A tyrosine sits on one strand of the target site, its ring exposed among aliphatic and polar neighbours. The target is large ribosomal subunit protein bL27, and the binder is an antibody Fv with a heavy and a light chain. All structures and binding outcomes here come from computation, and none has been measured.

Target sequence: MAQKKGGGSTRNGRDSKPKMLGVKAFGGELITAGSIIVRQRGTKFHPGDNVGVGKDHTLYALVDGHVSFAVKGALSKHTVNVTAA

Starting design: VH: QVQLVQSGGGVVQPRRSLRLSCAASGFTSDFAFMHWVRQAPGKGLEWVAVIITAADPTYYADSVKGRFTVSRDNSKNTLYLQMNSLRAEDTSVYYCARNDSEKSPDTTHTELKETWGQGTLVTVSS VL: QPVLTQPPSASGSPGQRVTISCSGSSSNIGWGSVNWYQQLPGTAPKLLIYSTSYRPSGVPDRFSGSKSGTSASLAISGLQSEDEAVYYCAARDKNNPPTWVFGGGTKLTVL

Modelled complex:
Amino acid sequence: MAQKKGGGSTRNGRDSKPKMLGVKAFGGELITAGSIIVRQRGTKFHPGDNVGVGKDHTLYALVDGHVSFAVKGALSKHTVNVTAA
Amino acid sequence: QVQLVQSGGGVVQPRRSLRLSCAASGFTSDFAFMHWVRQAPGKGLEWVAVIITAADPTYYADSVKGRFTVSRDNSKNTLYLQMNSLRAEDTSVYYCARNDSEKSPDTTHTELKETWGQGTLVTVSS
Amino acid sequence: QPVLTQPPSASGSPGQRVTISCSGSSSNIGWGSVNWYQQLPGTAPKLLIYSTSYRPSGVPDRFSGSKSGTSASLAISGLQSEDEAVYYCAARDKNNPPTWVFGGGTKLTVL
Repeated sequence: MAQKKGGGSTRNGRDSKPKMLGVKAFGGELITAGSIIVRQRGTKFHPGDNVGVGKDHTLYALVDGHVSFAVKGALSKHTVNVTAA
Repeated sequence: QVQLVQSGGGVVQPRRSLRLSCAASGFTSDFAFMHWVRQAPGKGLEWVAVIITAADPTYYADSVKGRFTVSRDNSKNTLYLQMNSLRAEDTSVYYCARNDSEKSPDTTHTELKETWGQGTLVTVSS
Repeated sequence: QPVLTQPPSASGSPGQRVTISCSGSSSNIGWGSVNWYQQLPGTAPKLLIYSTSYRPSGVPDRFSGSKSGTSASLAISGLQSEDEAVYYCAARDKNNPPTWVFGGGTKLTVL
């Protein structure tokens, strides 16, 4: 979207690059390989099965499948997994 | 709107090198799986390599491992396949392909957008 | 030699339904998703089906995909002359998840 002139601010044409942080896929959701699951600044969420990590710590699917989050079984770590479909 | 335009093919002798290019336009995301797939004359498709965005990691078919290298030049939005130590069995049309995904309109799954280049013939011949 | 097995040819008359099979193993089709590709003569492959049964935008709903166990199937209903092409199945390899294995292709002839 090179011409996102939104509501009013004109700075957003060049500087509206705020990373849309957060969880981008629900638990159980079917996603395709390459889909972003989590955008984050640090390592709040960690990659598990079939999940890759980018240089900016973004977590993405390596395969098509269903997203799951390990919220308690990993104790101190939140791990994101993709179960291949 | 989105396109992959390939170049760099030709006739080359065994054990020589060749670099293929795949220039992308119209894409807005840094995250994609970019693949090389080849097809020998009269034969089926064979997957060759993938690069996942951010330059890490790359994966190669056993038949090309150690001889082929995939790289990107982000400033030119271009994917490369460096082919070294070429053999007669590397003769093929080489395609680049790019996978992008986005949420479906009903948000029940992600939709896959897959764009292919037009193909580039590489002939390895004495 | 292709990892996935497809019949080398198939045929049907206009308006009929044809099914193309793709046989694999528990490490590919039995484990994960299947894609189908159409290759018209002299052109690059085109994605017809991803994630086993989903159609990309622009693919008519007369194309459908499914799988059962270690086998997958592409069905084409309402067959048209422009459907004459080679069709390939592809699957992820459980042992190398970001990679693909392909079938040998099925040449569909429209009679």

Residues are numbered sequentially along each chain, not by an antibody convention. Binder residues are marked heavy or light. Each step applies one or more swaps to the incumbent, the best design so far, and is compared with it.

What happens when light G32S adds a small side chain to CDR-L1?

Result: The swap is predicted to weaken binding greatly, and the incumbent stays. Light Gly32 only grazes target Ala84 and Ala85. The serine variant has no reliable pose, so its contacts cannot be read. Glycine may allow a close approach or a backbone shape that serine cannot match.

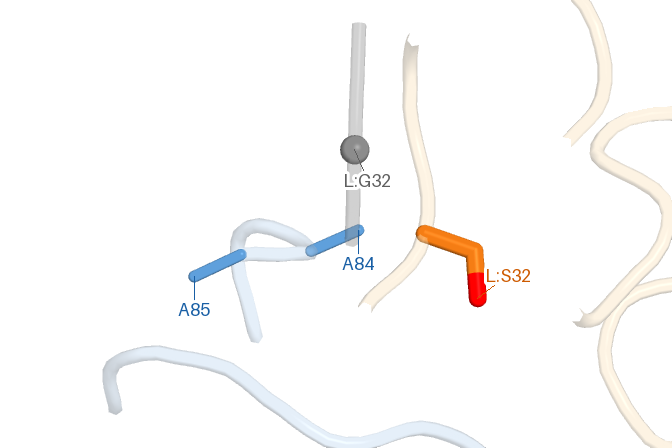
Light G32S is shown near target Ala84 and Ala85, with the old side chain gray, the new one orange and target residues blue, as in all the close-ups. Dashes in these pictures mark polar contacts in a single prediction; the text counts only contacts that most of the models share.

How does the design fare with heavy F31Y in CDR-H1, heavy L112A in CDR-H3 and light Y50L in the framework?

Result: This variant is less likely to bind, by the model, and is set aside. In the incumbent, heavy Phe31 packs against target Ile36, Thr58 and Tyr60. Light Tyr50 rests on target Thr32, which heavy Leu112 just brushes. The swaps add a hydroxyl at the first patch and remove bulk at the second, but with three changes and no dependable pose, none can be singled out.

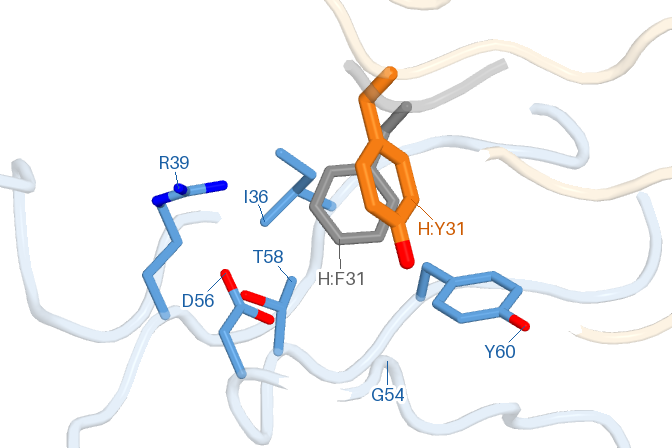
Heavy F31Y is laid onto the earlier design's pose, with target Ile36, Arg39, Gly54, Asp56, Thr58 and Tyr60.

What does light P98I do in CDR-L3?

Result: It is predicted to strengthen binding, and the variant becomes the incumbent. Proline and isoleucine both make only slight contact with target Leu62. Elsewhere, heavy Ser101 gains a hydrogen bond to target Thr32, while light Lys67 loses one to the backbone of target Ala85. Removing proline may let the loop settle differently, but the local contacts do not explain the gain.

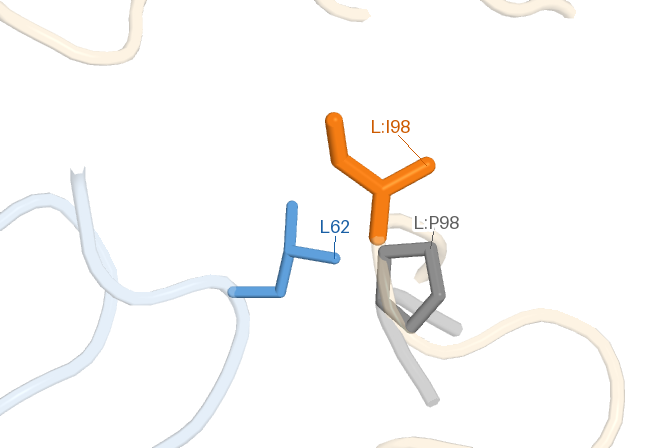
Light P98I is shown beside target Leu62.

What follows when heavy A55G removes a methyl group from CDR-H2?

Result: Predicted binding is about the same, so the incumbent stands. Heavy Ala55 packs on target Gly54, whereas glycine merely skims target Lys55. A salt bridge also appears between heavy Asp30 and target Arg39. The changes may offset each other, or both may matter little.

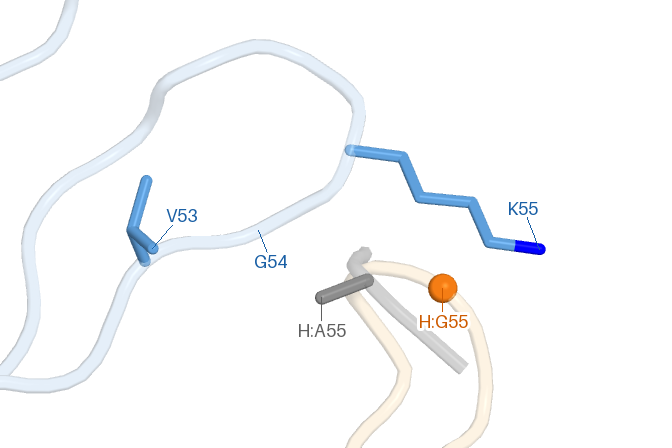
Heavy A55G is shown with target Val53, Gly54 and Lys55.

How does heavy T28K, a new positive charge in CDR-H1, affect binding?

Result: Expected affinity hardly moves, and the swap is not kept. Neither threonine nor lysine holds a steady contact with the target, so the added charge seems to find no lasting partner.

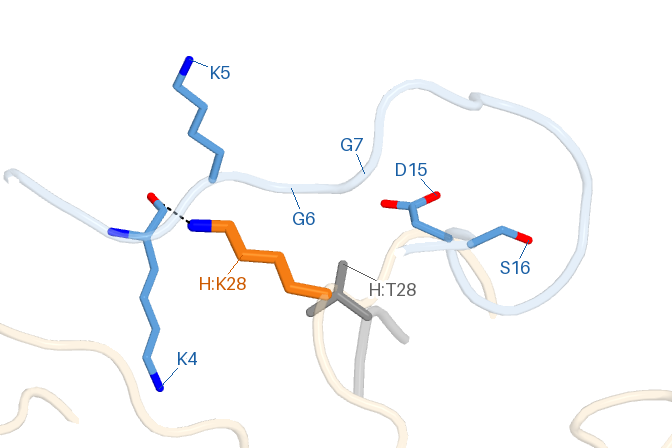
Heavy T28K is shown with target Lys4, Lys5, Gly6, Gly7, Asp15 and Ser16.

What if heavy D56Q takes a negative charge out of CDR-H2?

Result: The model finds binding about as likely as before, and the incumbent remains. Both side chains lie at the fringe of target Lys55. Opposite charges can attract, but the aspartate forms no salt bridge here, which probably leaves little to lose.

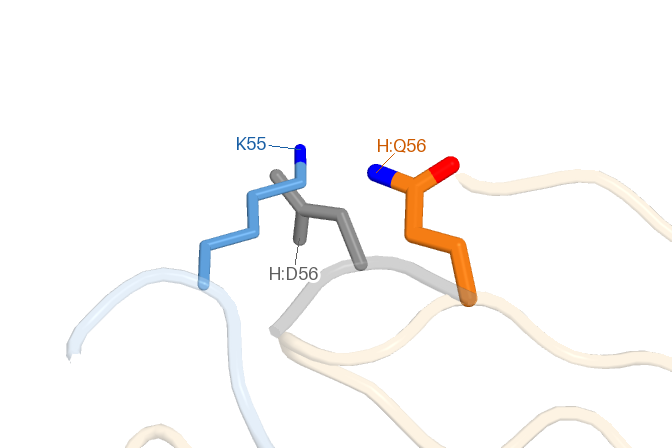
Heavy D56Q is shown next to target Lys55.

Where does heavy H109Y, an exchange of rings in CDR-H3, leave the design?

Result: The variant is predicted to bind more weakly and is dropped. Heavy His109 packs against target Leu30. Tyrosine might seem a reasonable partner for leucine, yet the model cannot place this variant with confidence. The larger ring may crowd the interface or disturb the loop, though no contacts are available to confirm either.

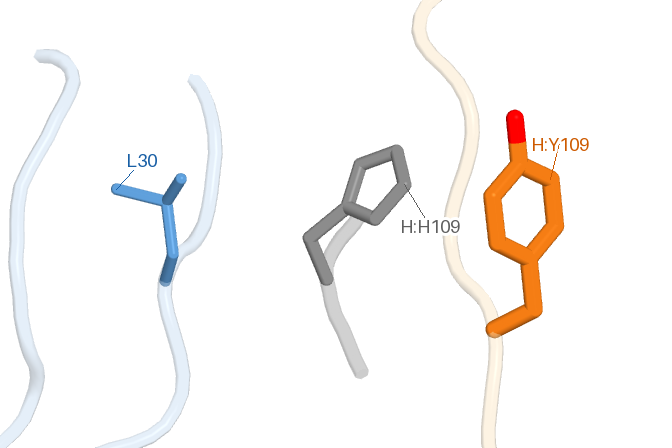
Heavy H109Y is laid onto the earlier design's pose beside target Leu30.

What is the effect of light W31L in CDR-L1?

Result: The swap is expected to reduce affinity, so tryptophan stays. Light Trp31 lies across target Val63 and Ala84. Leucine loses the valine and hardly reaches the alanine, and the binder's pose shifts. Both side chains are hydrophobic, so this patch appears to need the breadth of the indole ring.

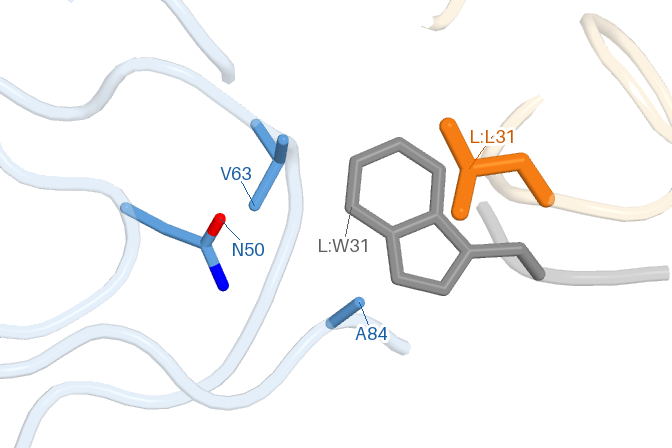
Light W31L is shown with target Asn50, Val63 and Ala84.

What comes of light R92K, which trades one basic residue for another in CDR-L3?

Result: The design is predicted to bind more tightly and takes over as the incumbent. Light Arg92 packs on target Val63. Lysine keeps that contact and adds a hydrogen bond to the backbone of target Leu62. Its compact amino group plausibly reaches a carbonyl that the broad guanidinium of arginine does not.

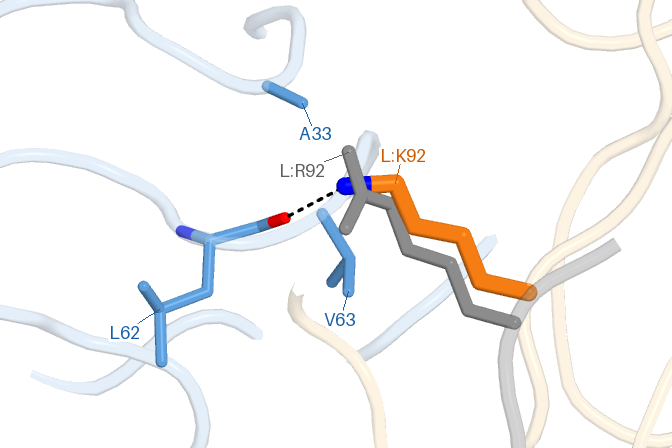
Light R92K is shown with target Ala33, Leu62 and Val63.

How do heavy A55W, heavy S101Q and light W31L perform together?

Result: Together they are predicted to weaken binding, and none is carried forward. Heavy Ala55, by now resting on target Tyr60, becomes a tryptophan that also covers Gly54, Lys55, Asp56 and Thr58. In CDR-H3, heavy Gln101 gives up serine's hydrogen bonds to target Thr32 and Ser35, bonding instead to the Ala33 backbone and packing on Gly34 and Ser35. Light Leu31 again loses target Val63, and light Lys92 loses its new hydrogen bond.

Light W31L was unfavorable alone, so it is a likely contributor, but the other swaps cannot be judged separately. A wider footprint at one position does not guarantee a better design.

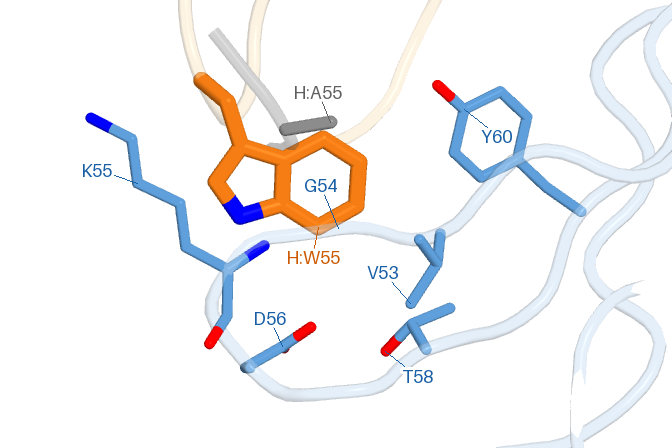
Heavy A55W is shown with target Val53, Gly54, Lys55, Asp56, Thr58 and Tyr60.

What happens when heavy F31I replaces a ring with a branched chain in CDR-H1?

Result: This swap is expected to enhance affinity and joins the incumbent. Isoleucine packs on the same target residues as phenylalanine: Ile36, Thr58 and Tyr60. Around it, heavy Thr28 meets target Lys17, and heavy Asp30 forms a salt bridge with target Arg39 while nearing the like-charged Asp56. Heavy Phe33 leaves target Tyr60, and hydrogen bonds from heavy Ser101 to target Ser35 and from light Ser51 to target Asp64 (a backbone bond) disappear.

The smaller hydrophobic side chain may seat the loop better. The salt bridge is a doubtful explanation by itself, since it also appeared with heavy A55G without a net gain.

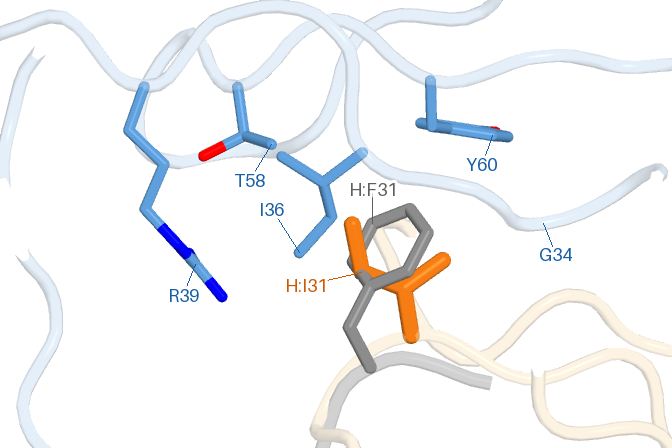
Heavy F31I is shown with target Gly34, Ile36, Arg39, Thr58 and Tyr60.

What is the outcome of heavy K103R and heavy E114V in CDR-H3, combined with light P56A in CDR-L2?

Result: Binding becomes more likely, by the model, and all three swaps are kept. Heavy Arg103 retains lysine's salt bridge to target Glu29 and its hydrogen bond to the Lys24 backbone. The other two positions make no steady target contact before or after, and heavy Thr28 loses target Lys17. These contacts do not account for the improvement, and no single swap can take the credit.

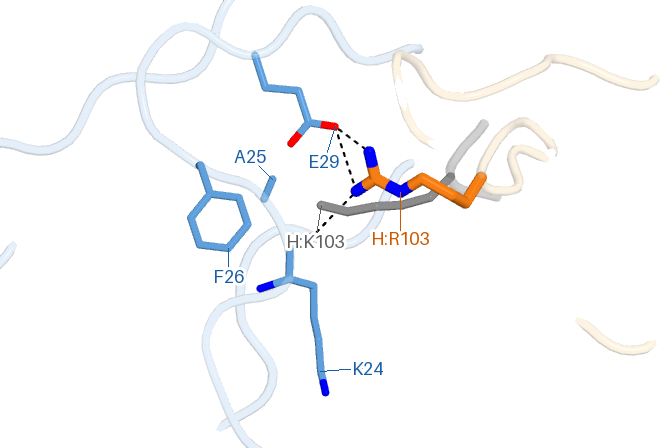
Heavy K103R is shown with target Lys24, Ala25, Phe26 and Glu29.

How does the interface respond to heavy S101D in CDR-H3?

Result: The variant is predicted to bind far more weakly, and the incumbent holds. Heavy Ser101 hydrogen-bonds to target Thr32 and the Ala33 backbone, and packs on Gly34 and Ser35. Aspartate engages only Ser35, bonding to its side chain and backbone, while heavy Leu112 picks up packing on target Thr32. A carboxylate is costly to bury and cannot donate hydrogen bonds as a hydroxyl does, which may make it a poor fit for this loop.

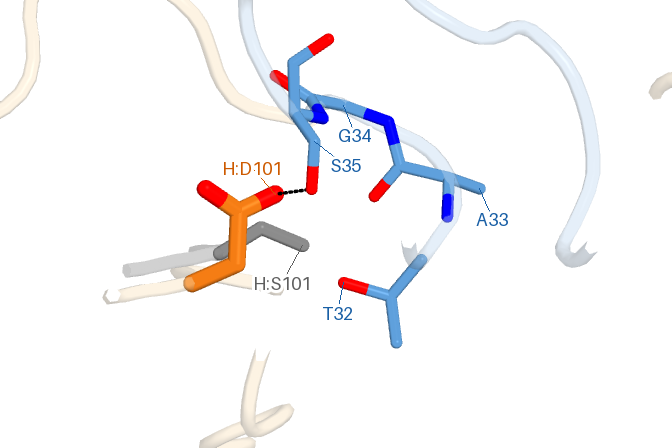
Heavy S101D is shown with target Thr32, Ala33, Gly34 and Ser35.

What does light S33G change in CDR-L1?

Result: Affinity is expected to fall, so the swap is discarded. Light Ser33 both packs on target Asp64 and hydrogen-bonds to it. Glycine instead makes a backbone-to-backbone bond with target Ala85, and heavy Leu112 again meets target Thr32. These gains apparently do not replace a hydroxyl paired with a carboxylate.

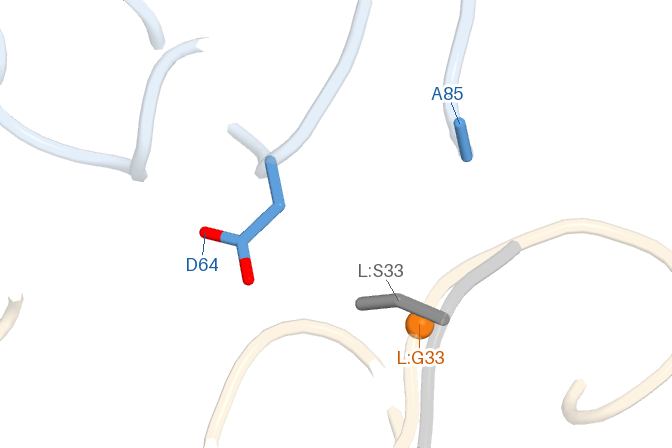
Light S33G is shown with target Asp64 and Ala85.

What if heavy I31N puts an amide in CDR-H1?

Result: A large weakening of binding is predicted, and isoleucine stays. Asparagine keeps contact with target Ile36 but loses Thr58 and Tyr60. Heavy Asp30 loses a salt bridge to target Lys19, though it also moves away from Asp56. New contacts from heavy Ala55 to target Gly54, and from heavy His109 and Thr110 to target Leu30, do not make up the loss. Since phenylalanine and isoleucine both span the patch, it probably needs a nonpolar surface.

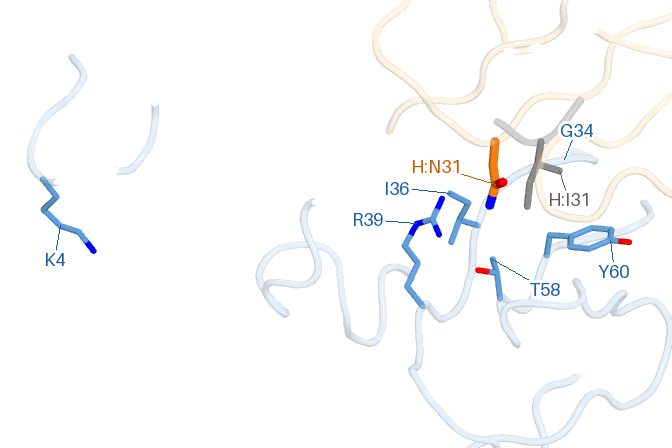
Heavy I31N is shown with target Lys4, Gly34, Ile36, Arg39, Thr58 and Tyr60.

The best design overall carries heavy F31I, K103R and E114V with light P56A, R92K and P98I. It is predicted to bind far more tightly than the starting design, and its interface is modelled with confidence.

Final design: VH: QVQLVQSGGGVVQPRRSLRLSCAASGFTSDIAFMHWVRQAPGKGLEWVAVIITAADPTYYADSVKGRFTVSRDNSKNTLYLQMNSLRAEDTSVYYCARNDSERSPDTTHTELKVTWGQGTLVTVSS VL: QPVLTQPPSASGSPGQRVTISCSGSSSNIGWGSVNWYQQLPGTAPKLLIYSTSYRASGVPDRFSGSKSGTSASLAISGLQSEDEAVYYCAAKDKNNPITWVFGGGTKLTVL

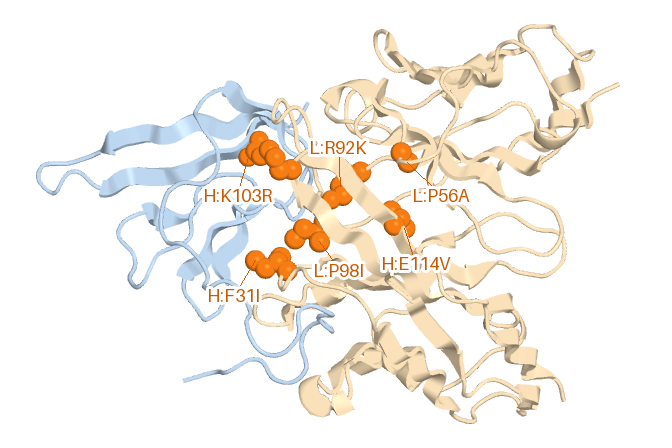
The whole final complex is shown with the target pale blue, the binder pale orange and the side chains that differ from the start as orange spheres.

Against this target, the predictions favor two hydrophobic anchors: isoleucine at heavy 31 on target Ile36, Thr58 and Tyr60, and tryptophan at light 31 across target Val63 and Ala84. They also favor well-placed hydrogen-bond donors: serine at heavy 101 for the target's Thr32 to Ser35 loop, serine at light 33 for target Asp64, and lysine at light 92 for the target's Leu62 backbone. In the modelled complex, heavy Arg103 pairs with target Glu29, and heavy Asp30 with target Lys19 and Arg39, though neither charge is tested alone.

The predictions argue against asparagine at heavy 31, aspartate at heavy 101, tyrosine at heavy 109, leucine at light 31, and replacing light Gly32 with serine or light Ser33 with glycine. Charge changes at heavy 28 and 56, on the rim of the interface, make little computed difference.